# An antibody Fv against an HMA domain: substitutions around an acidic anchor

The most distinctive residue at this site is a single aspartate on the target, a negative charge around which several side chains of the starting antibody gathered. The target is an HMA domain-containing protein from Desulfovibrionaceae. HMA domains are known for binding metal ions through a pair of cysteines in a short loop.

Target sequence: MKTIEVGGMHCGNCANSVTKTLSAVPGLSNVSVDLAKGLATFEGDAPEDVIKAAIDAIGFVPGAIK

The binder is an antibody Fv. The prefixes H: and L: mark its heavy and light chains, and residues are numbered sequentially along each chain; a residue without a prefix belongs to the target.

Starting design: VH: QVQLVQSGAEVKKPGSSVKVSCKASGGTPKGEITSWVRQAPGQGLEWMGWINTLFGMTNYAQKFQGRVIITADESSNTAYMELNSLKSEDTAVYYCAKLVFEFIYEGGTIRIEVNMIWGQGTMVTVSS VL: DIVLTQTPLSLPVSLGDQASISCRSSQSLLDSTGDNRLHWYLQKPGQSPKLLIYKASTRLSGVPDRFSGSGSGTDFTLKISRVEAEDLGVYFCSQDLNRLRITFGAGTKLELK

Predicted starting complex, target first:
């Protein structure tokens, strides 16, 4: 299980957008978003730059991956 | 191959409104951000705002706040820009532009490619 | 708003010349992820703009390697090593630092002498 910080999420629809986008990244699964903490969690593996760029491409600010 | 097709040219009177459509066709690209940008004759580009088309969240340039309404219909893959209280200085070509991305599989790994796809432009002429 | 100042506004060239276009930002465009949020577009006569360079230096697929972007913070440069006829048009820089309040430079017209 890994987490990524996601800036700019202001509503439940933002969480749905991030969830849909991260779920589309090849190699990731079980995506969930904690809107209050500004975090997304996921299982699996993909290059960090791809994960960050996908979030960037839908209008949010990717942060640290842990 | 994804294309953005905009509605046709319009001639409008001052004080009226215009609504320009932008339909994505030819594929289902990844990406949710559609921007509207205008270009007055012989001038540069001016960003008006964008919409996340999945859930309708918008951001507008301050200059257009209160006059512009950007909406989307996800079921038809169409975005709309409505500009109210038109003035002659609003005469311009209006473009939609969609930020898209693809995952590219190379040598056992994945990279992401980003692009911006632009519509053909819609001429709006405001004259009395 | 972040102001982007392009120089020169007009750049007359002969085919085969090197060309260099500058974009200067009123604020640093380096975001919290370490990316410079500065992009380059080309608009050919009668056409819509097309994205060439993303995040200062990343060429899009299909963009010839004679185009290169460089710079960081407030000062950015687009270079064309050997200008071809298809490169003529107006080049715009653009920034989206906070995904809000996107702005463009005034443009640089690359044209034949």
């Amino acid at each position: 299980m890994k987490t990524i910080e996601v800036g700019g999420m202001h509503c439940g629809n933002c969480a749905n957008s991030v969830t849909k986008t991260l779920s589309a990244v090849p190699g990731l699964s079980n995506v969930s978003v904690d809107l209050a903490k500004g975090l997304a969690t996921f299982e699996g593996d993909a290059p960090e730059d791809v994960i960050k760029a996908a979030i960037d491409a839908i209008g949010f600010v990717p942060g640290a991956i842990k | 191959q994804v294309q953005l097709v905009q509605s046709g040219a319009e001639v409008k009177k001052p004080g009226s409104s215009v609504k320009v459509s932008c339909k994505a066709s030819g594929g289902t690209p990844k990406g949710e951000i559609t921007s509207w940008v205008r270009q007055a004759p012989g001038q540069g580009l001016e960003w008006m705002g964008w919409i996340n088309t999945l859930f309708g969240m918008t951001n507008y340039a301050q200059k257009f706040q209160g006059r512009v309404i950007i909406t989307a219909d996800e079921s038809s893959n169409t975005a709309y820009m409505e500009l109210n209280s038109l003035k002659s200085e609003d005469t311009a070509v209006y473009y939609c532009a969609k930020l898209v991305f693809e995952f590219i599989y190379e040598g056992g790994t994945i990279r992401i490619e980003v692009n911006m796809i632009w519509g053909q432009g819609t001429m709006v002429t405001v004259s009395s | 708003d972040i102001v982007l100042t392009q120089t020169p506004l007009s750049l007359p060239v002969s085919l085969g010349d090197q060309a260099s276009i500058s974009c200067r930002s009123s604020q640093s465009l380096l975001d919290s992820t370490g990316d410079n949020r500065l992009h380059w577009y080309l608009q050919k006569p009668g056409q819509s703009p097309k994205l060439l360079i993303y995040k200062a230096s990343t060429r899009l697929s299909g963009v010839p390697d004679r185009f290169s972007g460089s710079g960081s913070g407030t000062d950015f440069t687009l270079k064309i090593s050997r200008v071809e006829a298809e490169d003529l048009g107006v080049y715009f820089c653009s920034q989206d630092l906070n995904r809000l309040r996107i702005t463009f430079g005034a443009g640089t017209k690359l044209e034949l002498k």

The structures and outcomes below were all computed, not measured, so real binding could differ from what the models predicted.

The aspartate is D56. In the starting model, L:R37, L:K55 and L:R99 formed salt bridges with it, and L:Y54 added a hydrogen bond. The heavy chain covered a more nonpolar surface. H:F103 sat among A24, V25, P26, V50 and A54, with H:I110 against P26 and H:I112 against V50, A53 and A54. H:L99 and H:F101 lay on A57, and H:I33 touched I58 and G59. Toward the cysteine loop, H:F55 contacted N13, C14, S17 and F60, H:M57 met F60, and H:L54 met S17. H:E32 hydrogen-bonded to S17 and touched I58.

Each variant below was built on the baseline, the best design so far.

## F to L at position H:101

This CDR-H3 substitution was disfavored by the calculation, and the baseline stayed as it was. H:F101 had rested on A57. The model could not place the leucine with confidence, so its new contacts are unknown. Leucine is also nonpolar, but it lacks the flat aromatic ring, and that loss may have weakened the cover over A57.

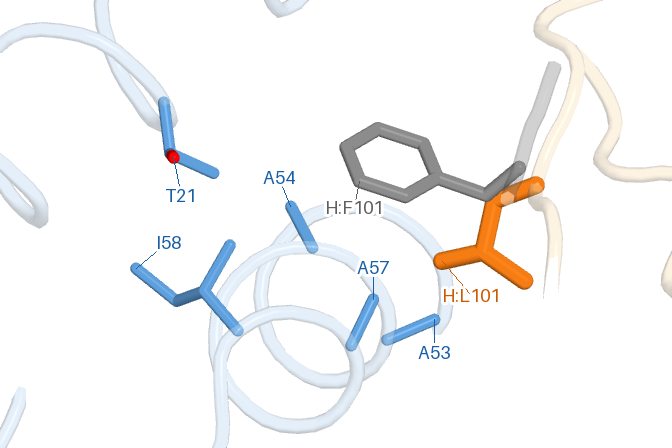
H:F101 to L, with the old side chain in gray, the new one in orange and target residues T21, A53, A54, A57 and I58 in blue. The close-ups each come from a single predicted structure, whose polar contacts are dashed; the text follows the consensus of the predictions, so the two can differ.

## E to A at position H:32

Replacing this CDR-H1 glutamate with alanine was favored by the calculation, and the variant became the baseline. The glutamate's hydrogen bond to S17 disappeared, while contact with I58 remained. Elsewhere, H:F101 gained contact with I58 and H:I110 with P47, but H:F55 lost S17. A plausible reading is that a charged group was poorly suited to a place beside isoleucine, where a small nonpolar side chain fits more easily.

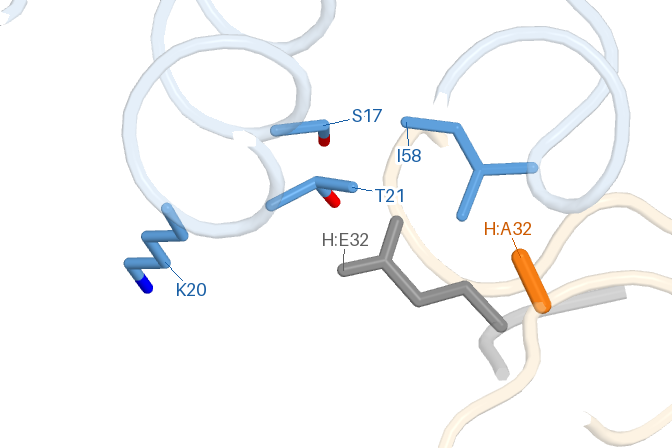
H:E32 to A, shown with target residues S17, K20, T21 and I58.

## F to V at position H:101

Valine at this position was strongly disfavored by the calculation, so phenylalanine was kept. In the new baseline, H:F101 touched both A57 and I58. Valine had no reliably modelled position. It is smaller than leucine as well as lacking the ring, so the likely cost was lost nonpolar surface.

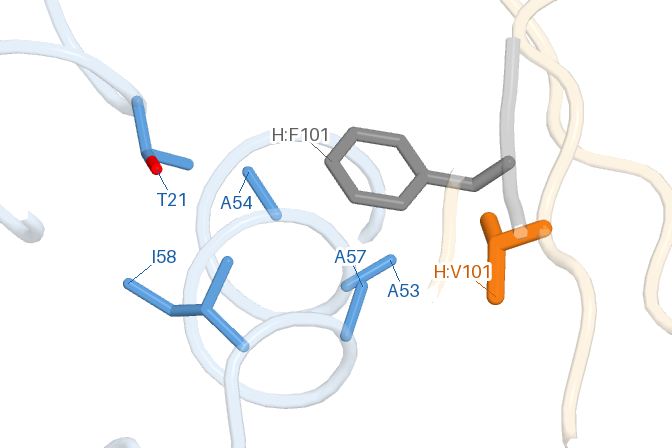
H:F101 to V, shown with target residues T21, A53, A54, A57 and I58.

## I to G at position H:110

The calculation strongly disfavored glycine here, and the baseline was unchanged. H:I110, in CDR-H3, had been in contact with P26, P47 and V50, three nonpolar residues. Glycine has no side chain to cover them, which probably explains the result, although the model was unsure of the loop's placement at this point.

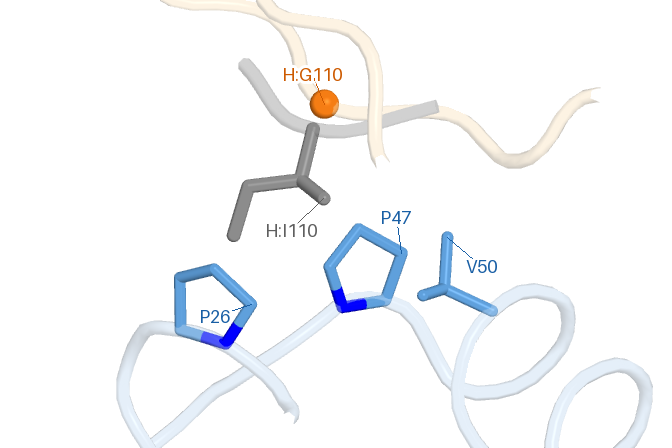
H:I110 to G, shown with target residues P26, P47 and V50.

## R to Y at position L:37

This CDR-L1 substitution was strongly disfavored by the calculation, and the arginine stayed. L:R37 had formed a salt bridge with D56. The tyrosine still reached D56, touching it and making a hydrogen bond, but it carried no positive charge. The inference is that a neutral hydrogen bond was a poor substitute for charge pairing.

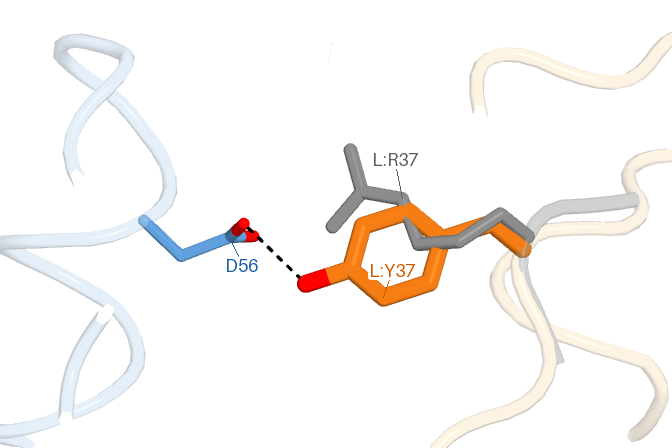
L:R37 to Y, shown with target residue D56.

## F to W at position H:103

Tryptophan was strongly disfavored by the calculation, leaving the baseline in place. H:F103, in CDR-H3, was surrounded by A24, V25, P26, V50 and A54. The larger side chain could not be positioned confidently. It is aromatic and largely nonpolar, so size is the likelier problem: the space appears to have had little room for a second ring.

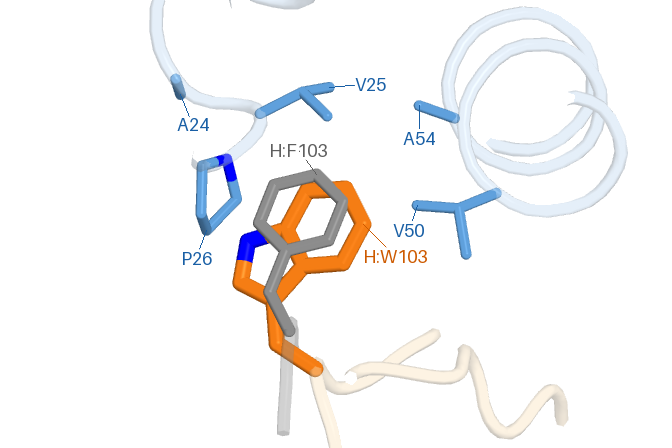
H:F103 to W, shown with target residues A24, V25, P26, V50 and A54.

## K to R at position H:30, F to D at position H:103 and R to G at position L:99

Together, these three substitutions were strongly disfavored by the calculation, and none was carried forward. H:K30 had made only marginal contact with A24. H:F103 filled its nonpolar surroundings, while L:R99 paired with D56 through a salt bridge and a hydrogen bond to that residue's backbone. None of the three replacements was confidently placed. Putting a charge among nonpolar residues and removing a positive charge beside D56 are both plausible causes, but this variant cannot separate them.

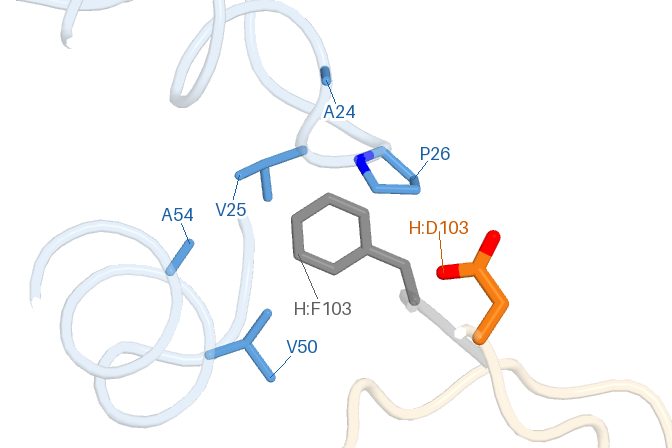
H:F103 to D, laid onto the earlier design's pose, with target residues A24, V25, P26, V50 and A54.

## F to I at position H:103

Isoleucine was strongly disfavored by the calculation, and H:F103 was retained. The phenylalanine's five neighbors, A24, V25, P26, V50 and A54, are all nonpolar, as is isoleucine, so polarity does not account for the result. The new side chain's position was uncertain; its smaller size and missing ring may have left the site less well filled.

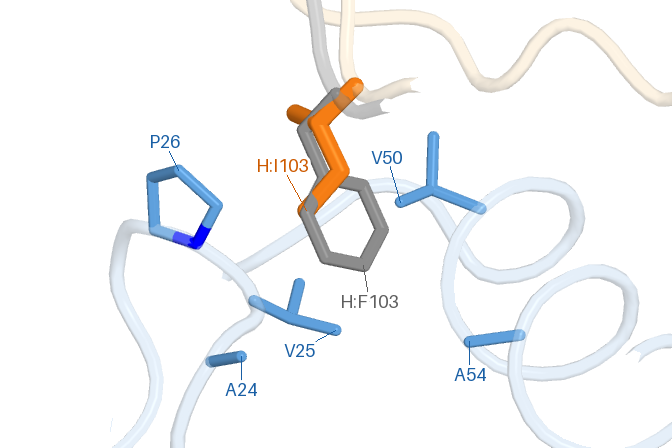
H:F103 to I, shown with target residues A24, V25, P26, V50 and A54.

## I to D at position H:110

Aspartate was disfavored by the calculation, and the baseline did not change. Where the isoleucine had touched P26, P47 and V50, the aspartate kept only P47. A negative charge gains little from such nonpolar neighbors, which is a reasonable explanation for the predicted loss.

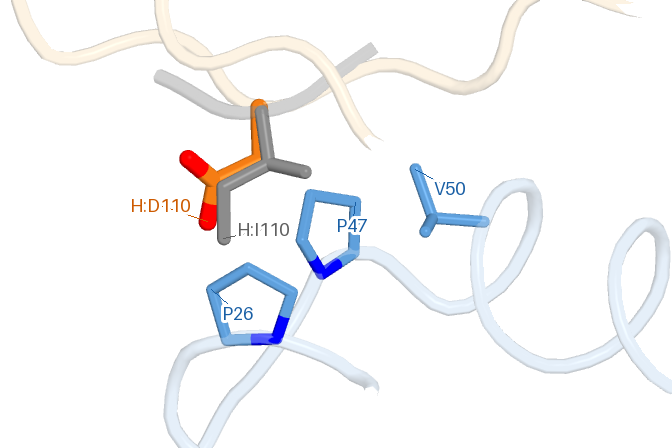
H:I110 to D, shown with target residues P26, P47 and V50.

## F to L at position H:103

Leucine was strongly disfavored by the calculation, so the phenylalanine remained. It had spanned A24, V25, P26, V50 and A54, whereas the leucine's placement could not be trusted. Like isoleucine, leucine is nonpolar but has no ring, and the same inference applies: nonpolar character alone did not seem to be enough here.

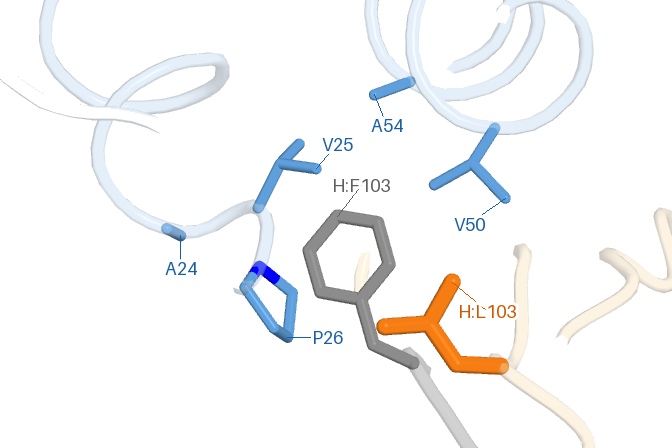
H:F103 to L, shown with target residues A24, V25, P26, V50 and A54.

## F to A at position H:55

This CDR-H2 substitution was strongly favored by the calculation and became the new baseline. The contacts do not explain why. H:F55 had touched N13, C14 and F60, while the alanine kept only C14. Perhaps the bulky ring had been a poor fit and the small side chain relieved it, but the model shows no direct evidence of that.

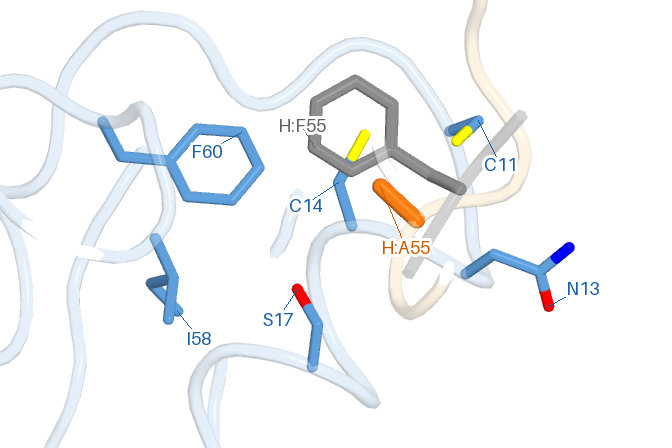
H:F55 to A, shown with target residues C11, N13, C14, S17, I58 and F60.

## L to Y at position H:54, Y to L at position H:105 and K to I at position L:55

This triple variant was disfavored by the calculation, and all three substitutions were dropped. H:Y54 kept the leucine's contact with S17 and added I58. H:L105 still touched P26, as the tyrosine had. L:I55, however, lost the salt bridge that L:K55 had made with D56 and was left with marginal contact. L:R99 gained a hydrogen bond to the backbone of F60. The lost charge pair is a likely contributor, though the shared result does not isolate it.

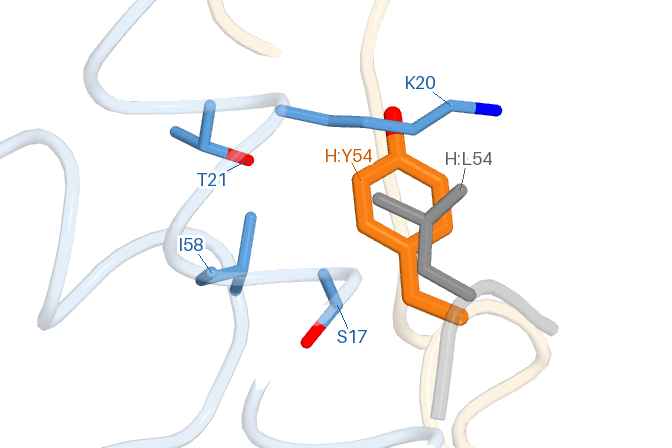
H:L54 to Y, shown with target residues S17, K20, T21 and I58.

## K to R at position H:30

Tested alone, this substitution was neither favored nor disfavored by the calculation, and the baseline kept its lysine. Both side chains made only slight contact with A24. Both are also positively charged, so a neutral result is unsurprising.

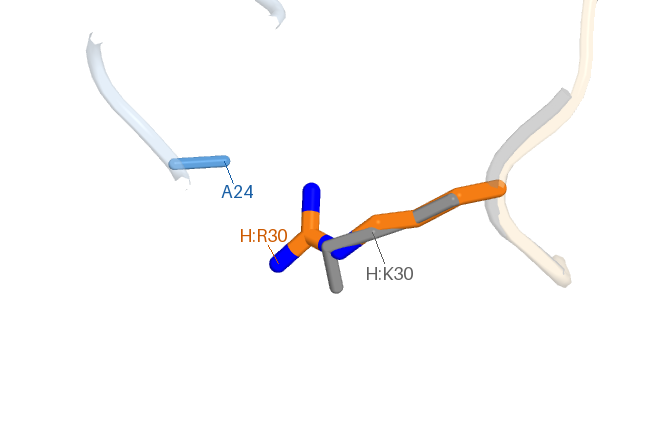
H:K30 to R, shown with target residue A24.

## R to K at position L:99

Lysine in this CDR-L3 position was disfavored by the calculation, and the arginine stayed. L:R99 had formed a salt bridge with D56 and touched G59. The lysine preserved both interactions and also packed against D56, so the listed contacts do not account for the loss. Positive charge by itself was evidently not the whole requirement.

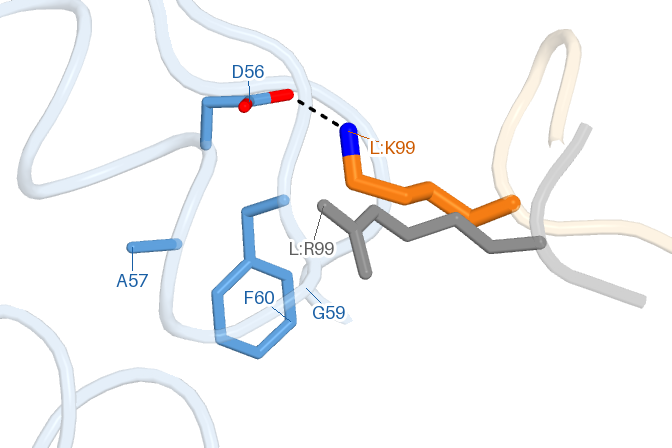
L:R99 to K, shown with target residues D56, A57, G59 and F60.

## L to D at position H:54, I to L at position H:110 and R to K at position H:111

This combination was favored by the calculation, and all three substitutions entered the baseline. H:D54 kept contact with S17 and added packing and a salt bridge with K20. H:L110 touched P26, P47 and V50, just as the isoleucine had, and H:K111 stayed at the margin of V50. Elsewhere, H:K30 gained contact with A24, H:I33 with G59, and H:N52 a hydrogen bond to S17. The new charge pair with K20 is an attractive explanation, but the gain belongs to the set, not to any one member.

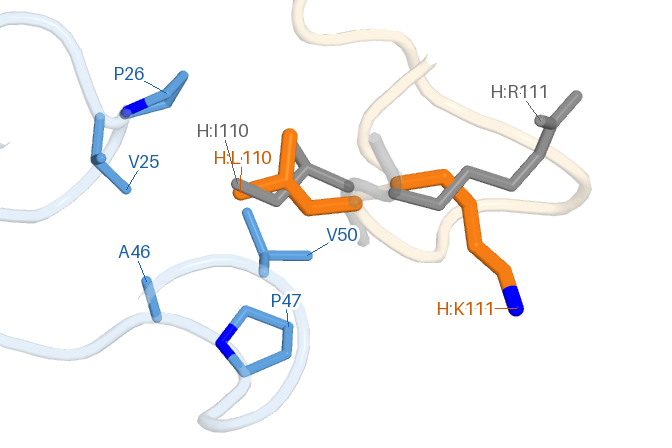
H:I110 to L and H:R111 to K, shown with target residues V25, P26, A46, P47 and V50.

## R to Y at position L:99

Tyrosine was strongly disfavored by the calculation, and the baseline was kept. L:R99 had held its salt bridge with D56 and touched V61. The tyrosine could not be confidently placed, and it has no positive charge to offer D56, which probably contributed to the predicted loss.

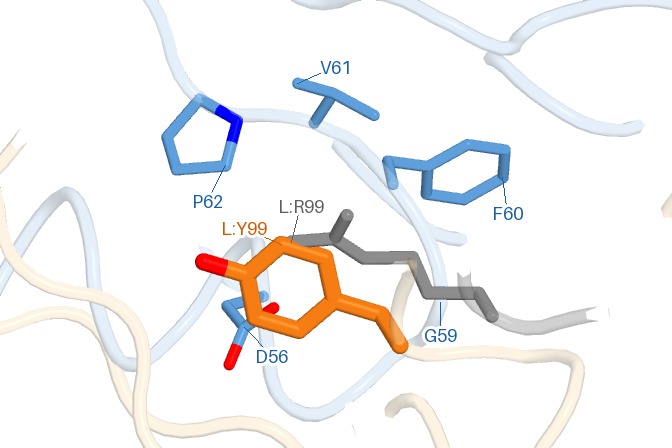
L:R99 to Y, laid onto the earlier design's pose, with target residues D56, G59, F60, V61 and P62.

## D to M at position H:54

Methionine was neither favored nor disfavored by the calculation, so the aspartate remained. The methionine still packed on S17 and K20 but lost the salt bridge with K20. Contacts from H:K30 to A24 and H:I33 to G59 also went, as did the hydrogen bond from H:N52 to S17, while L:R99 gained G59. Nonpolar contact may have offset the missing charge pair, so that salt bridge did not appear essential.

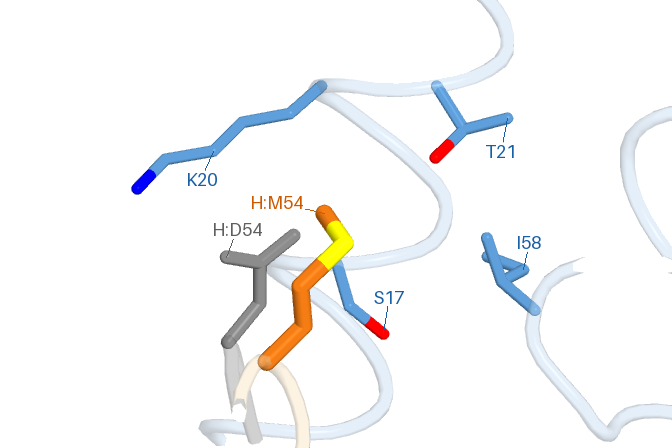
H:D54 to M, shown with target residues S17, K20, T21 and I58.

## The best design

The overall best was the baseline that held H:A32, H:D54, H:A55, H:L110 and H:K111. The calculation strongly favored it over the starting design, and its predicted interface was modelled with confidence.

Best design: VH: QVQLVQSGAEVKKPGSSVKVSCKASGGTPKGAITSWVRQAPGQGLEWMGWINTDAGMTNYAQKFQGRVIITADESSNTAYMELNSLKSEDTAVYYCAKLVFEFIYEGGTLKIEVNMIWGQGTMVTVSS VL: DIVLTQTPLSLPVSLGDQASISCRSSQSLLDSTGDNRLHWYLQKPGQSPKLLIYKASTRLSGVPDRFSGSGSGTDFTLKISRVEAEDLGVYFCSQDLNRLRITFGAGTKLELK

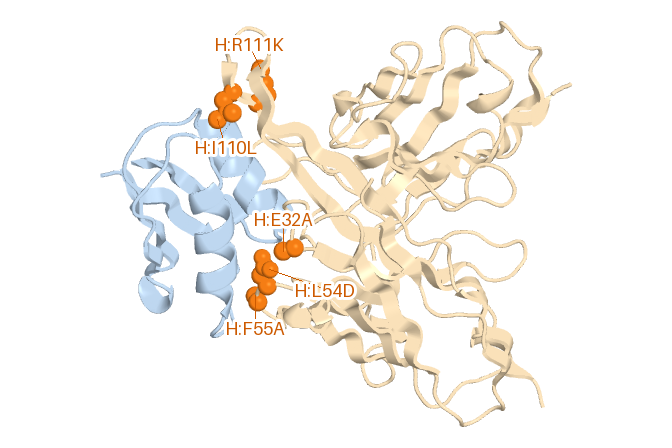
The whole final complex, with the target in pale blue, the binder in pale orange and the side chains that differ from the start as orange spheres.

## What this target wants from a binder

The predictions favor positive charge around D56. L:R37 and L:R99 are best kept as arginine: tyrosine was strongly disfavored at both, and even lysine was disfavored at L:99. L:K55 also pairs with D56, but its replacement was tested only alongside other changes, so its importance is less certain.

On the heavy chain, phenylalanine is the predicted choice at H:103, among A24, V25, P26, V50 and A54. Larger tryptophan and smaller isoleucine and leucine were all strongly disfavored there; aspartate failed only as part of a group. H:F101, against A57 and I58, should also stay aromatic, since neither leucine nor valine replaced it well. Position H:110 needs a nonpolar side chain for P26, P47 and V50. Isoleucine and leucine both served, though leucine was tested only in combination, while glycine and aspartate are to be avoided.

Small side chains are favored at H:32, near I58, and at H:55, near N13 and C14, where glutamate and phenylalanine respectively gave poorer predictions. Position H:54, over S17 and K20, looks more tolerant: aspartate and methionine were predicted to perform about equally. At H:30, lysine and arginine were interchangeable. The broad lesson is to match positive charge to D56, fill the nonpolar surface with well-sized side chains, and not assume that more contacts or an extra hydrogen bond will improve predicted binding.